The target was an ABM domain-containing protein from Pseudomonadota, and the binder was a nanobody.

Target sequence: MSQPIKLVAMMDLKTDAWPNIAAAVEQCVTLSRQEPGNMSYTVNKDLDKADRIVFIECWANEAAIDEHNSTAHFQNLIKTVEPYLREPMQLLKLSEITTF

Starting nanobody: EVQLLESGGGEVQPGGSLRLSCAASGFTLSKTDVSWYRQAPGKQREWVSTITIGGDIYYAESVKGRFTISRDNAKNTLYLQMSSLRAEDTAVYYCAKTFPAFGRNLESSGLTDYWGQGTLVTVKP

A model of the two together, with the target as the first chain:
Amino acid sequence: MSQPIKLVAMMDLKTDAWPNIAAAVEQCVTLSRQEPGNMSYTVNKDLDKADRIVFIECWANEAAIDEHNSTAHFQNLIKTVEPYLREPMQLLKLSEITTF
Amino acid sequence: EVQLLESGGGEVQPGGSLRLSCAASGFTLSKTDVSWYRQAPGKQREWVSTITIGGDIYYAESVKGRFTISRDNAKNTLYLQMSSLRAEDTAVYYCAKTFPAFGRNLESSGLTDYWGQGTLVTVKP
Repeated sequence: MSQPIKLVAMMDLKTDAWPNIAAAVEQCVTLSRQEPGNMSYTVNKDLDKADRIVFIECWANEAAIDEHNSTAHFQNLIKTVEPYLREPMQLLKLSEITTF
Repeated sequence: EVQLLESGGGEVQPGGSLRLSCAASGFTLSKTDVSWYRQAPGKQREWVSTITIGGDIYYAESVKGRFTISRDNAKNTLYLQMSSLRAEDTAVYYCAKTFPAFGRNLESSGLTDYWGQGTLVTVKP
């Protein structure tokens, strides 16, 4: 049985990017939460870094992430956000430590 | 388990051609971005080409017009057709499963989850 996978995706945005991407972000968050393999999906402001948004996600397995990545809402998100990124998106792919 | 297995490397004369293959297992090629990278002796690994989920194709400037990336979804296999090979193309070539990106962000190796073992291409002097 595979462990759930957590993603932390960090996007450093150009100044005043939000009005241009907000609709795509909202759609992606809403539809991602409806995917069978999604366990959680949020977008967050970094309180210490202006214009950074951070997606925090949990997926059932690798196949669920691949299904998500192939969706229209995800593909539209990455296309819409790209011109507003200062730097390439940074991604952490994590497995929770549960044995103590 | 995600696995990528490259093949097709070898020795070739300048101006020659080779076709590299990458057999993928544990994931579906068409549901992710897939890329070729290469690493020459003593150099950093560099991006060569990407085919995206949507089928868009991108090349590094140094290989544009000489290399062709393609995939066969039925065989779950990625290809790199290399022609007009030059000495500077000598490298270990790696197949990669990458988290999808767009535009200039496609070149970022920081989004690569899985690498193959590599296949050596040697272009003779």

The site comprised a helical stretch of the target from E62 to P83, the following loop from L85 to M89, and strand residues L7, L91 and K93. Numbering is sequential along each chain and follows no antibody scheme. All structures and outcomes described here were computed, and none was measured.

## Variant 1

F102P, G110D and L111S altered CDR3. F102 had rested against target K79 and E82 and L111 against target M89, while G110 had no stable partner. The variant was comparable to the start by the score and was not kept. P102 reached target I78, V81, L85 and M89, forming a backbone hydrogen bond with the last. Lost contacts at binder positions 105, 108 and 111 may have offset this gain.

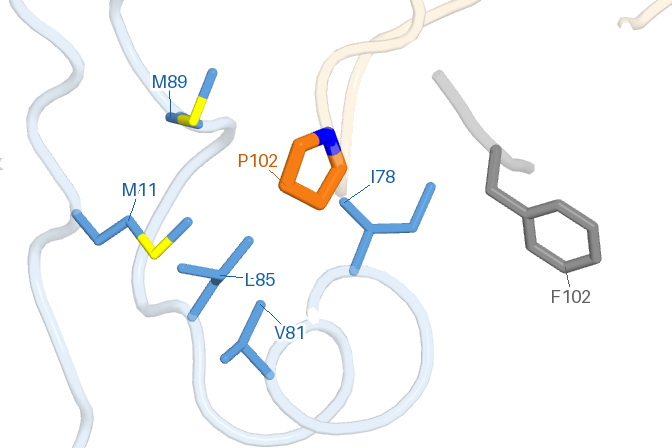
F102P is shown with the old side chain (gray) overlaid on the new (orange), beside target I78, V81, L85 and M89 (blue). Throughout, dashed lines are the polar contacts of just the one model drawn; the text goes by what most predictions agree on, which may be fewer bonds.

## Variant 2

G103P and N105Y replaced a glycine that grazed target E82 and an asparagine lying against target P88. Superior by the score, this variant became the current lead. P103 packed against target E82, and Y105 spanned target L85, E87 and P88. Proline probably stiffened CDR3 while the aromatic ring covered more of the target loop, although their contributions were not separated.

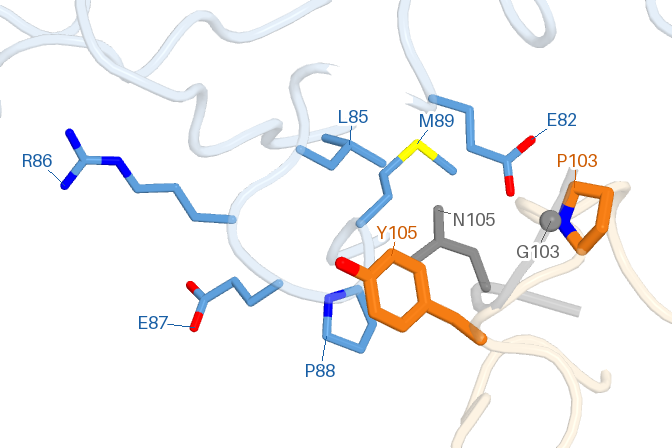
N105Y and G103P are shown with target E82, L85, E87 and P88.

## Variant 3

P103Y, Y105A, L111M and Y114R changed residues that touched, respectively, target E82, the L85–P88 loop, L91 and E62. The result was inferior by the score. Y103 had no lasting contact and A105 retained only target P88, so lost packing was a likely cause. M111 stayed on target L91, and R114 formed a salt bridge with target E62 but lay near the target's positive K93.

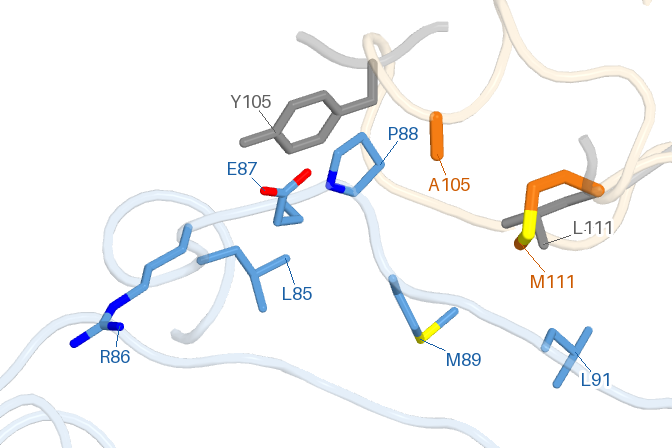
Y105A and L111M are shown with target L85, P88 and L91.

## Variant 4

G54P changed a non-contacting CDR2 glycine, and F102P removed a ring that now touched target M11, I78, V81, E82, L85 and M89. The pair proved superior by the score and was carried forward. P54 only brushed target Q75, and P102 kept target E82 and L85. These contacts did not explain the gain, which may have come from more rigid loops.

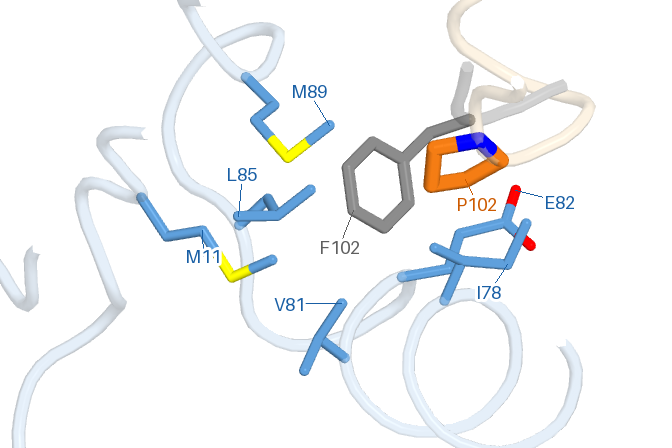
F102P is shown with target I78, E82, L85 and M89.

## Variant 5

T32A and D33N, at CDR1 positions off the interface, accompanied F99W in CDR3, where phenylalanine had contacted target L7, N69, F74 and L91. By the score this design was superior, and it became the current lead. W99 held target L7 and L91 and exchanged the other partners for target I65 and K93. The larger indole plausibly fitted better between helix and strands, though A32 and N33, still without contacts, could have helped indirectly.

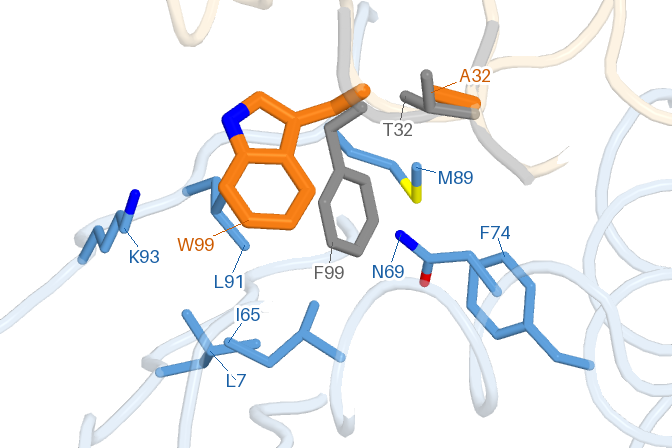
F99W and T32A are shown with target L7, I65, L91 and K93.

## Variant 6

P54G removed the proline now settled on target Q75, and W99Y replaced the indole against target L7, I65, L91 and K93. The variant was far inferior by the score. G54 made no contact, and Y99 shifted to target N69, F74, M89 and L91. A looser CDR2 and a smaller ring may both have contributed.

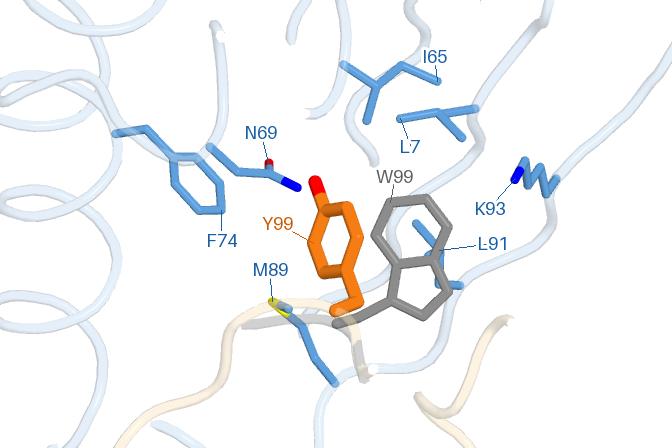
W99Y is shown with target I65, N69, F74 and L91.

## Variant 7

A32T, P103G and Y105N restored starting residues. A32 had no partner, P103 lightly touched target E82, and Y105 covered the target loop, hydrogen bonding to its L85 backbone. The score rated the combination far inferior. N105 lost hold of the target, whereas contacts at binder positions 32 and 103 were unchanged. Loss of the ring was a likely cause, perhaps compounded by glycine's flexibility.

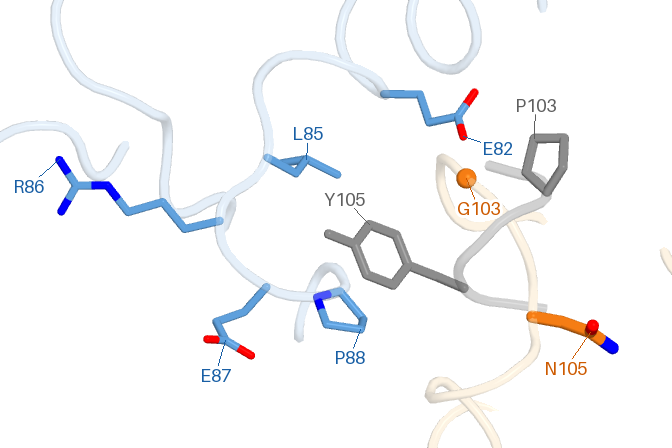
Y105N and P103G are shown with target E82, L85, E87 and P88.

## Variant 8

I53V shortened a CDR2 side chain lying on target N69 and S70, while Y105W enlarged the ring on target L85, E87 and P88. This was inferior by the score. V53 kept only target S70. W105 covered target R86, E87 and P88 but gave up the packing and hydrogen bond to target L85, suggesting that aromatic bulk was no substitute for fit.

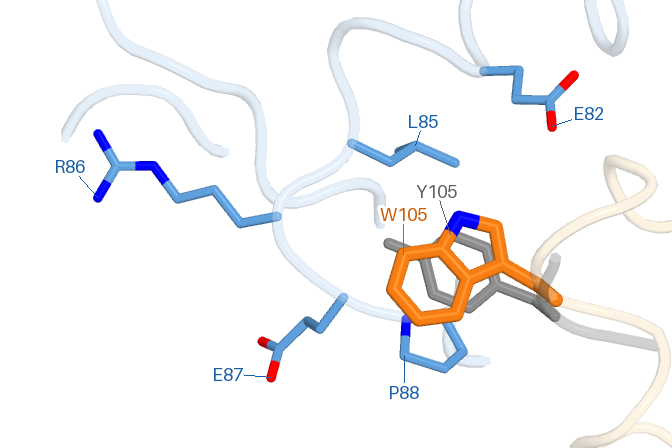
Y105W is shown with target L85, R86, E87 and P88.

## Variant 9

P54G, W99F and Y105Q altered the residues facing target Q75, the patch around target I65 and the target loop, respectively. The design was far inferior by the score. G54 disengaged, F99 missed target I65 and K93, and Q105 moved to target P88 and M89. Its hydrogen bond to the target M89 backbone apparently could not compensate.

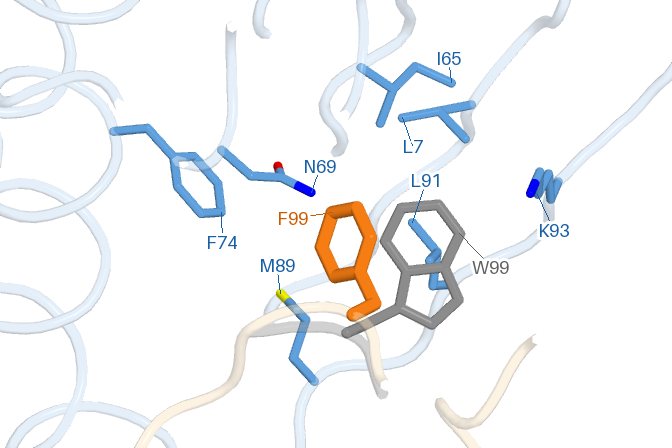
W99F is shown with target L7, I65, L91 and K93.

## Variant 10

W99F and Y105Q again replaced the rings on target I65 and the target loop, this time with P54 retained. By the score, the variant was inferior to the current lead. F99 and Q105 made the same contacts as in variant 9, so the steeper decline there pointed to a benefit from P54, possibly through rigidity or packing on target Q75.

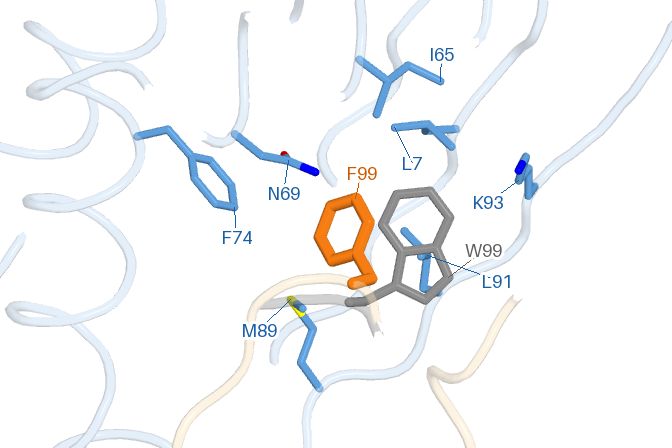
W99F is shown with target N69, F74, M89 and L91.

## Variant 11

K31V, R104Q, Y105F and D113G were combined. K31 and D113 had formed salt bridges with target E67 and K93, while R104 and Y105 had hydrogen bonded to the backbone of target E82 and L85, respectively. The outcome was far inferior by the score. Q104 still bonded to target E82, and F105 preserved the ring's packing without its hydrogen bond. Both salt bridges disappeared, making lost polar interactions a plausible explanation.

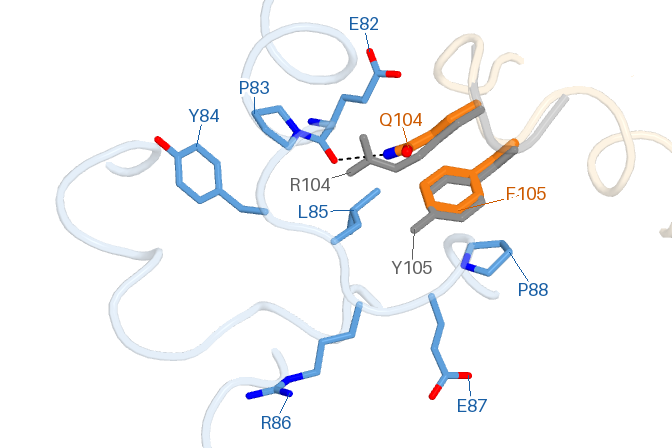
Y105F and R104Q are shown with target E82, L85, E87 and P88.

## Variant 12

P102Y replaced the proline on target I78, E82 and L85, and Y105V the tyrosine across the target loop. Together they were far inferior by the score. Y102 hydrogen bonded to the target K79 backbone, and V105 reached only target P88. Neither touched target L85, which may have left that hydrophobic residue poorly covered.

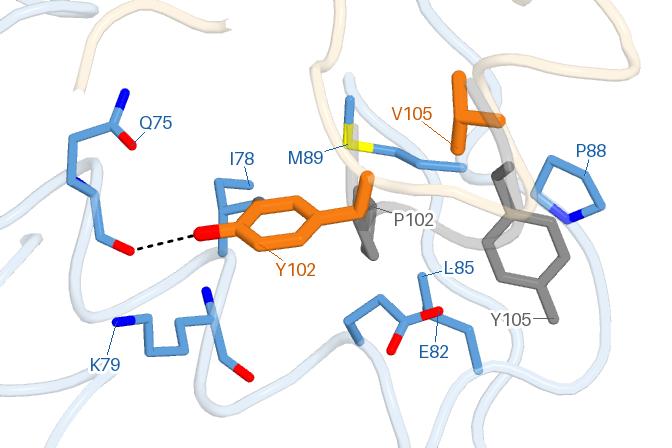
P102Y and Y105V are shown with target K79, E82, L85 and P88.

## Variant 13

L29I in CDR1 and E107D, S108T and S109E in CDR3 changed residues without persistent target contacts. The variant was superior by the score, and all four mutations entered the current lead. Only T108 gained a partner, target P88. Its added methyl group probably suited the nonpolar proline ring, although indirect effects of the other mutations could not be excluded.

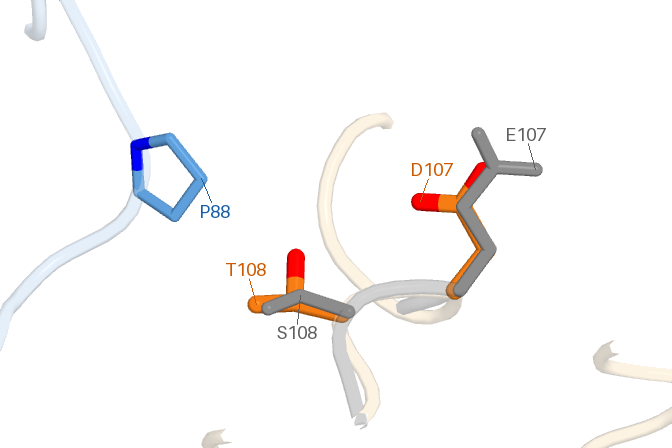
S108T and E107D are shown with target P88.

## Variant 14

P102F and P103H replaced adjacent prolines that both touched target E82, with P102 also on target I78 and L85. By the score, the result was far inferior. Yet F102 contacted more of the target, including M11, V81 and M89, and H103 hydrogen bonded to target E82. Although Y114 lost its hydrogen bond to target K93, contacts explained little, and reduced loop rigidity seemed a likelier cause.

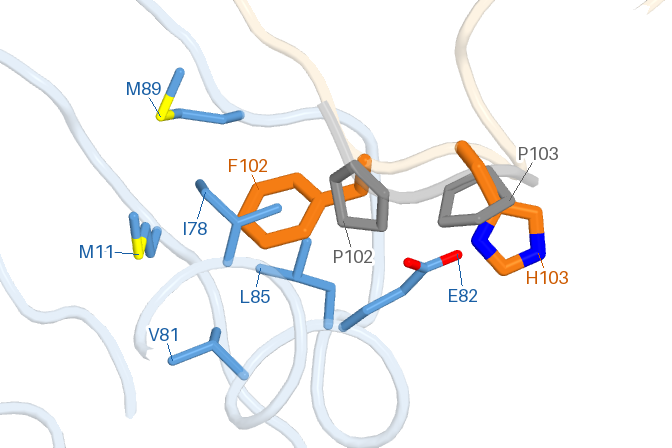
P102F and P103H are shown with target M11, V81, E82 and M89.

## Variant 15

P100Y, P102L, R104H and T108F spanned CDR3. P100 had lain on target N69 and F74, P102 on target I78, E82 and L85, and T108 on target P88, while R104 had bonded to the backbone of target E82 and L85. This design proved far inferior by the score. Y100 and L102 shifted toward target M89, L102 and H104 missed target L85, and F108 gained no new partner. Replacing the prolines may have reshaped the loop.

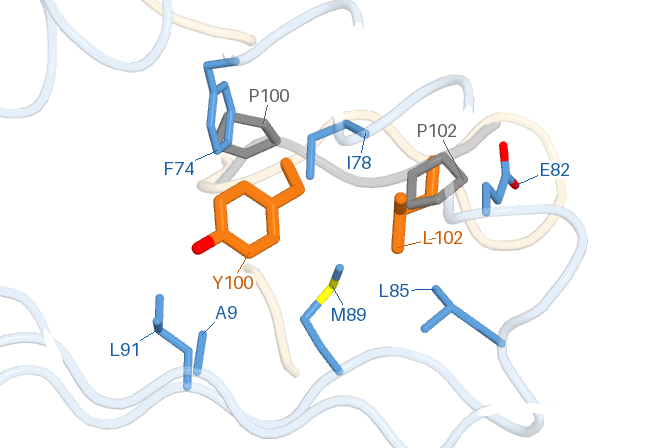
P102L and P100Y are shown with target F74, I78, E82 and M89.

## Variant 16

R104H, Y105I, L111H and Y114N were introduced together. R104 and Y105 had engaged the target between E82 and P88, L111 had skimmed target M89 and L91, and Y114 had hydrogen bonded to target E62 and K93. The score rated the variant far inferior. I105 and H111 gained hydrogen bonds to the target backbone, but I105 and T108 left target P88, H104 lost target L85, and N114 detached. These losses probably outweighed the new bonds.

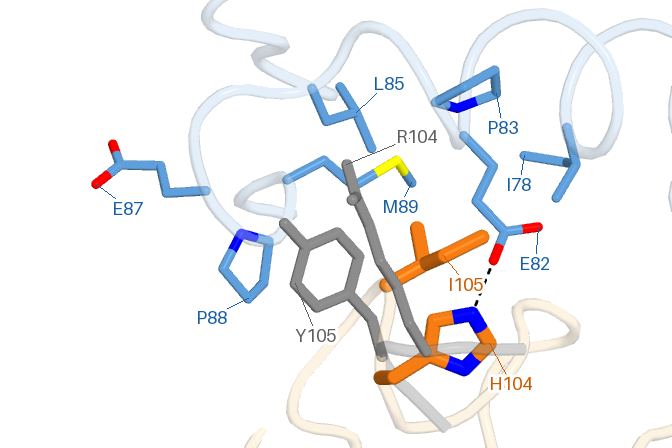
Y105I and R104H are shown with target E82, L85, P88 and M89.

## The resulting design

Variant 13 was the best overall, far superior to the start by the score, and its interface was predicted with confidence. It carried L29I, T32A, D33N, G54P, F99W, F102P, G103P, N105Y, E107D, S108T and S109E.

Final nanobody: EVQLLESGGGEVQPGGSLRLSCAASGFTISKANVSWYRQAPGKQREWVSTITIPGDIYYAESVKGRFTISRDNAKNTLYLQMSSLRAEDTAVYYCAKTWPAPPRYLDTEGLTDYWGQGTLVTVKP

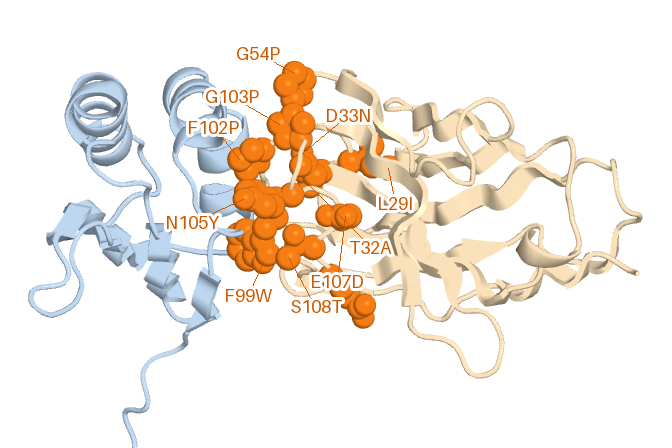
The final complex is shown with the target pale blue, the binder pale orange and the mutated side chains as orange spheres.

The predictions favored a binder with two aromatic anchors: W99 against target L7, I65, L91 and K93, and Y105 across target L85, E87 and P88. They also favored compact, rigid prolines at binder positions 54, 100, 102 and 103 along the helical surface, with I53 on target N69 and S70 and T108 on target P88. Polar contacts bordered this core. K31, K97 and D113 paired with target E67, D66 and K93, respectively, R104 bonded to the target backbone, and Y114 bonded to target E62 and K93.

Because mutations came in groups, most individual preferences remained inferences. The predictions disfavored combinations that shrank W99, replaced Y105 even with another aromatic residue, removed the outer salt bridges, or exchanged the prolines for glycine or bulkier residues, even when those added contacts.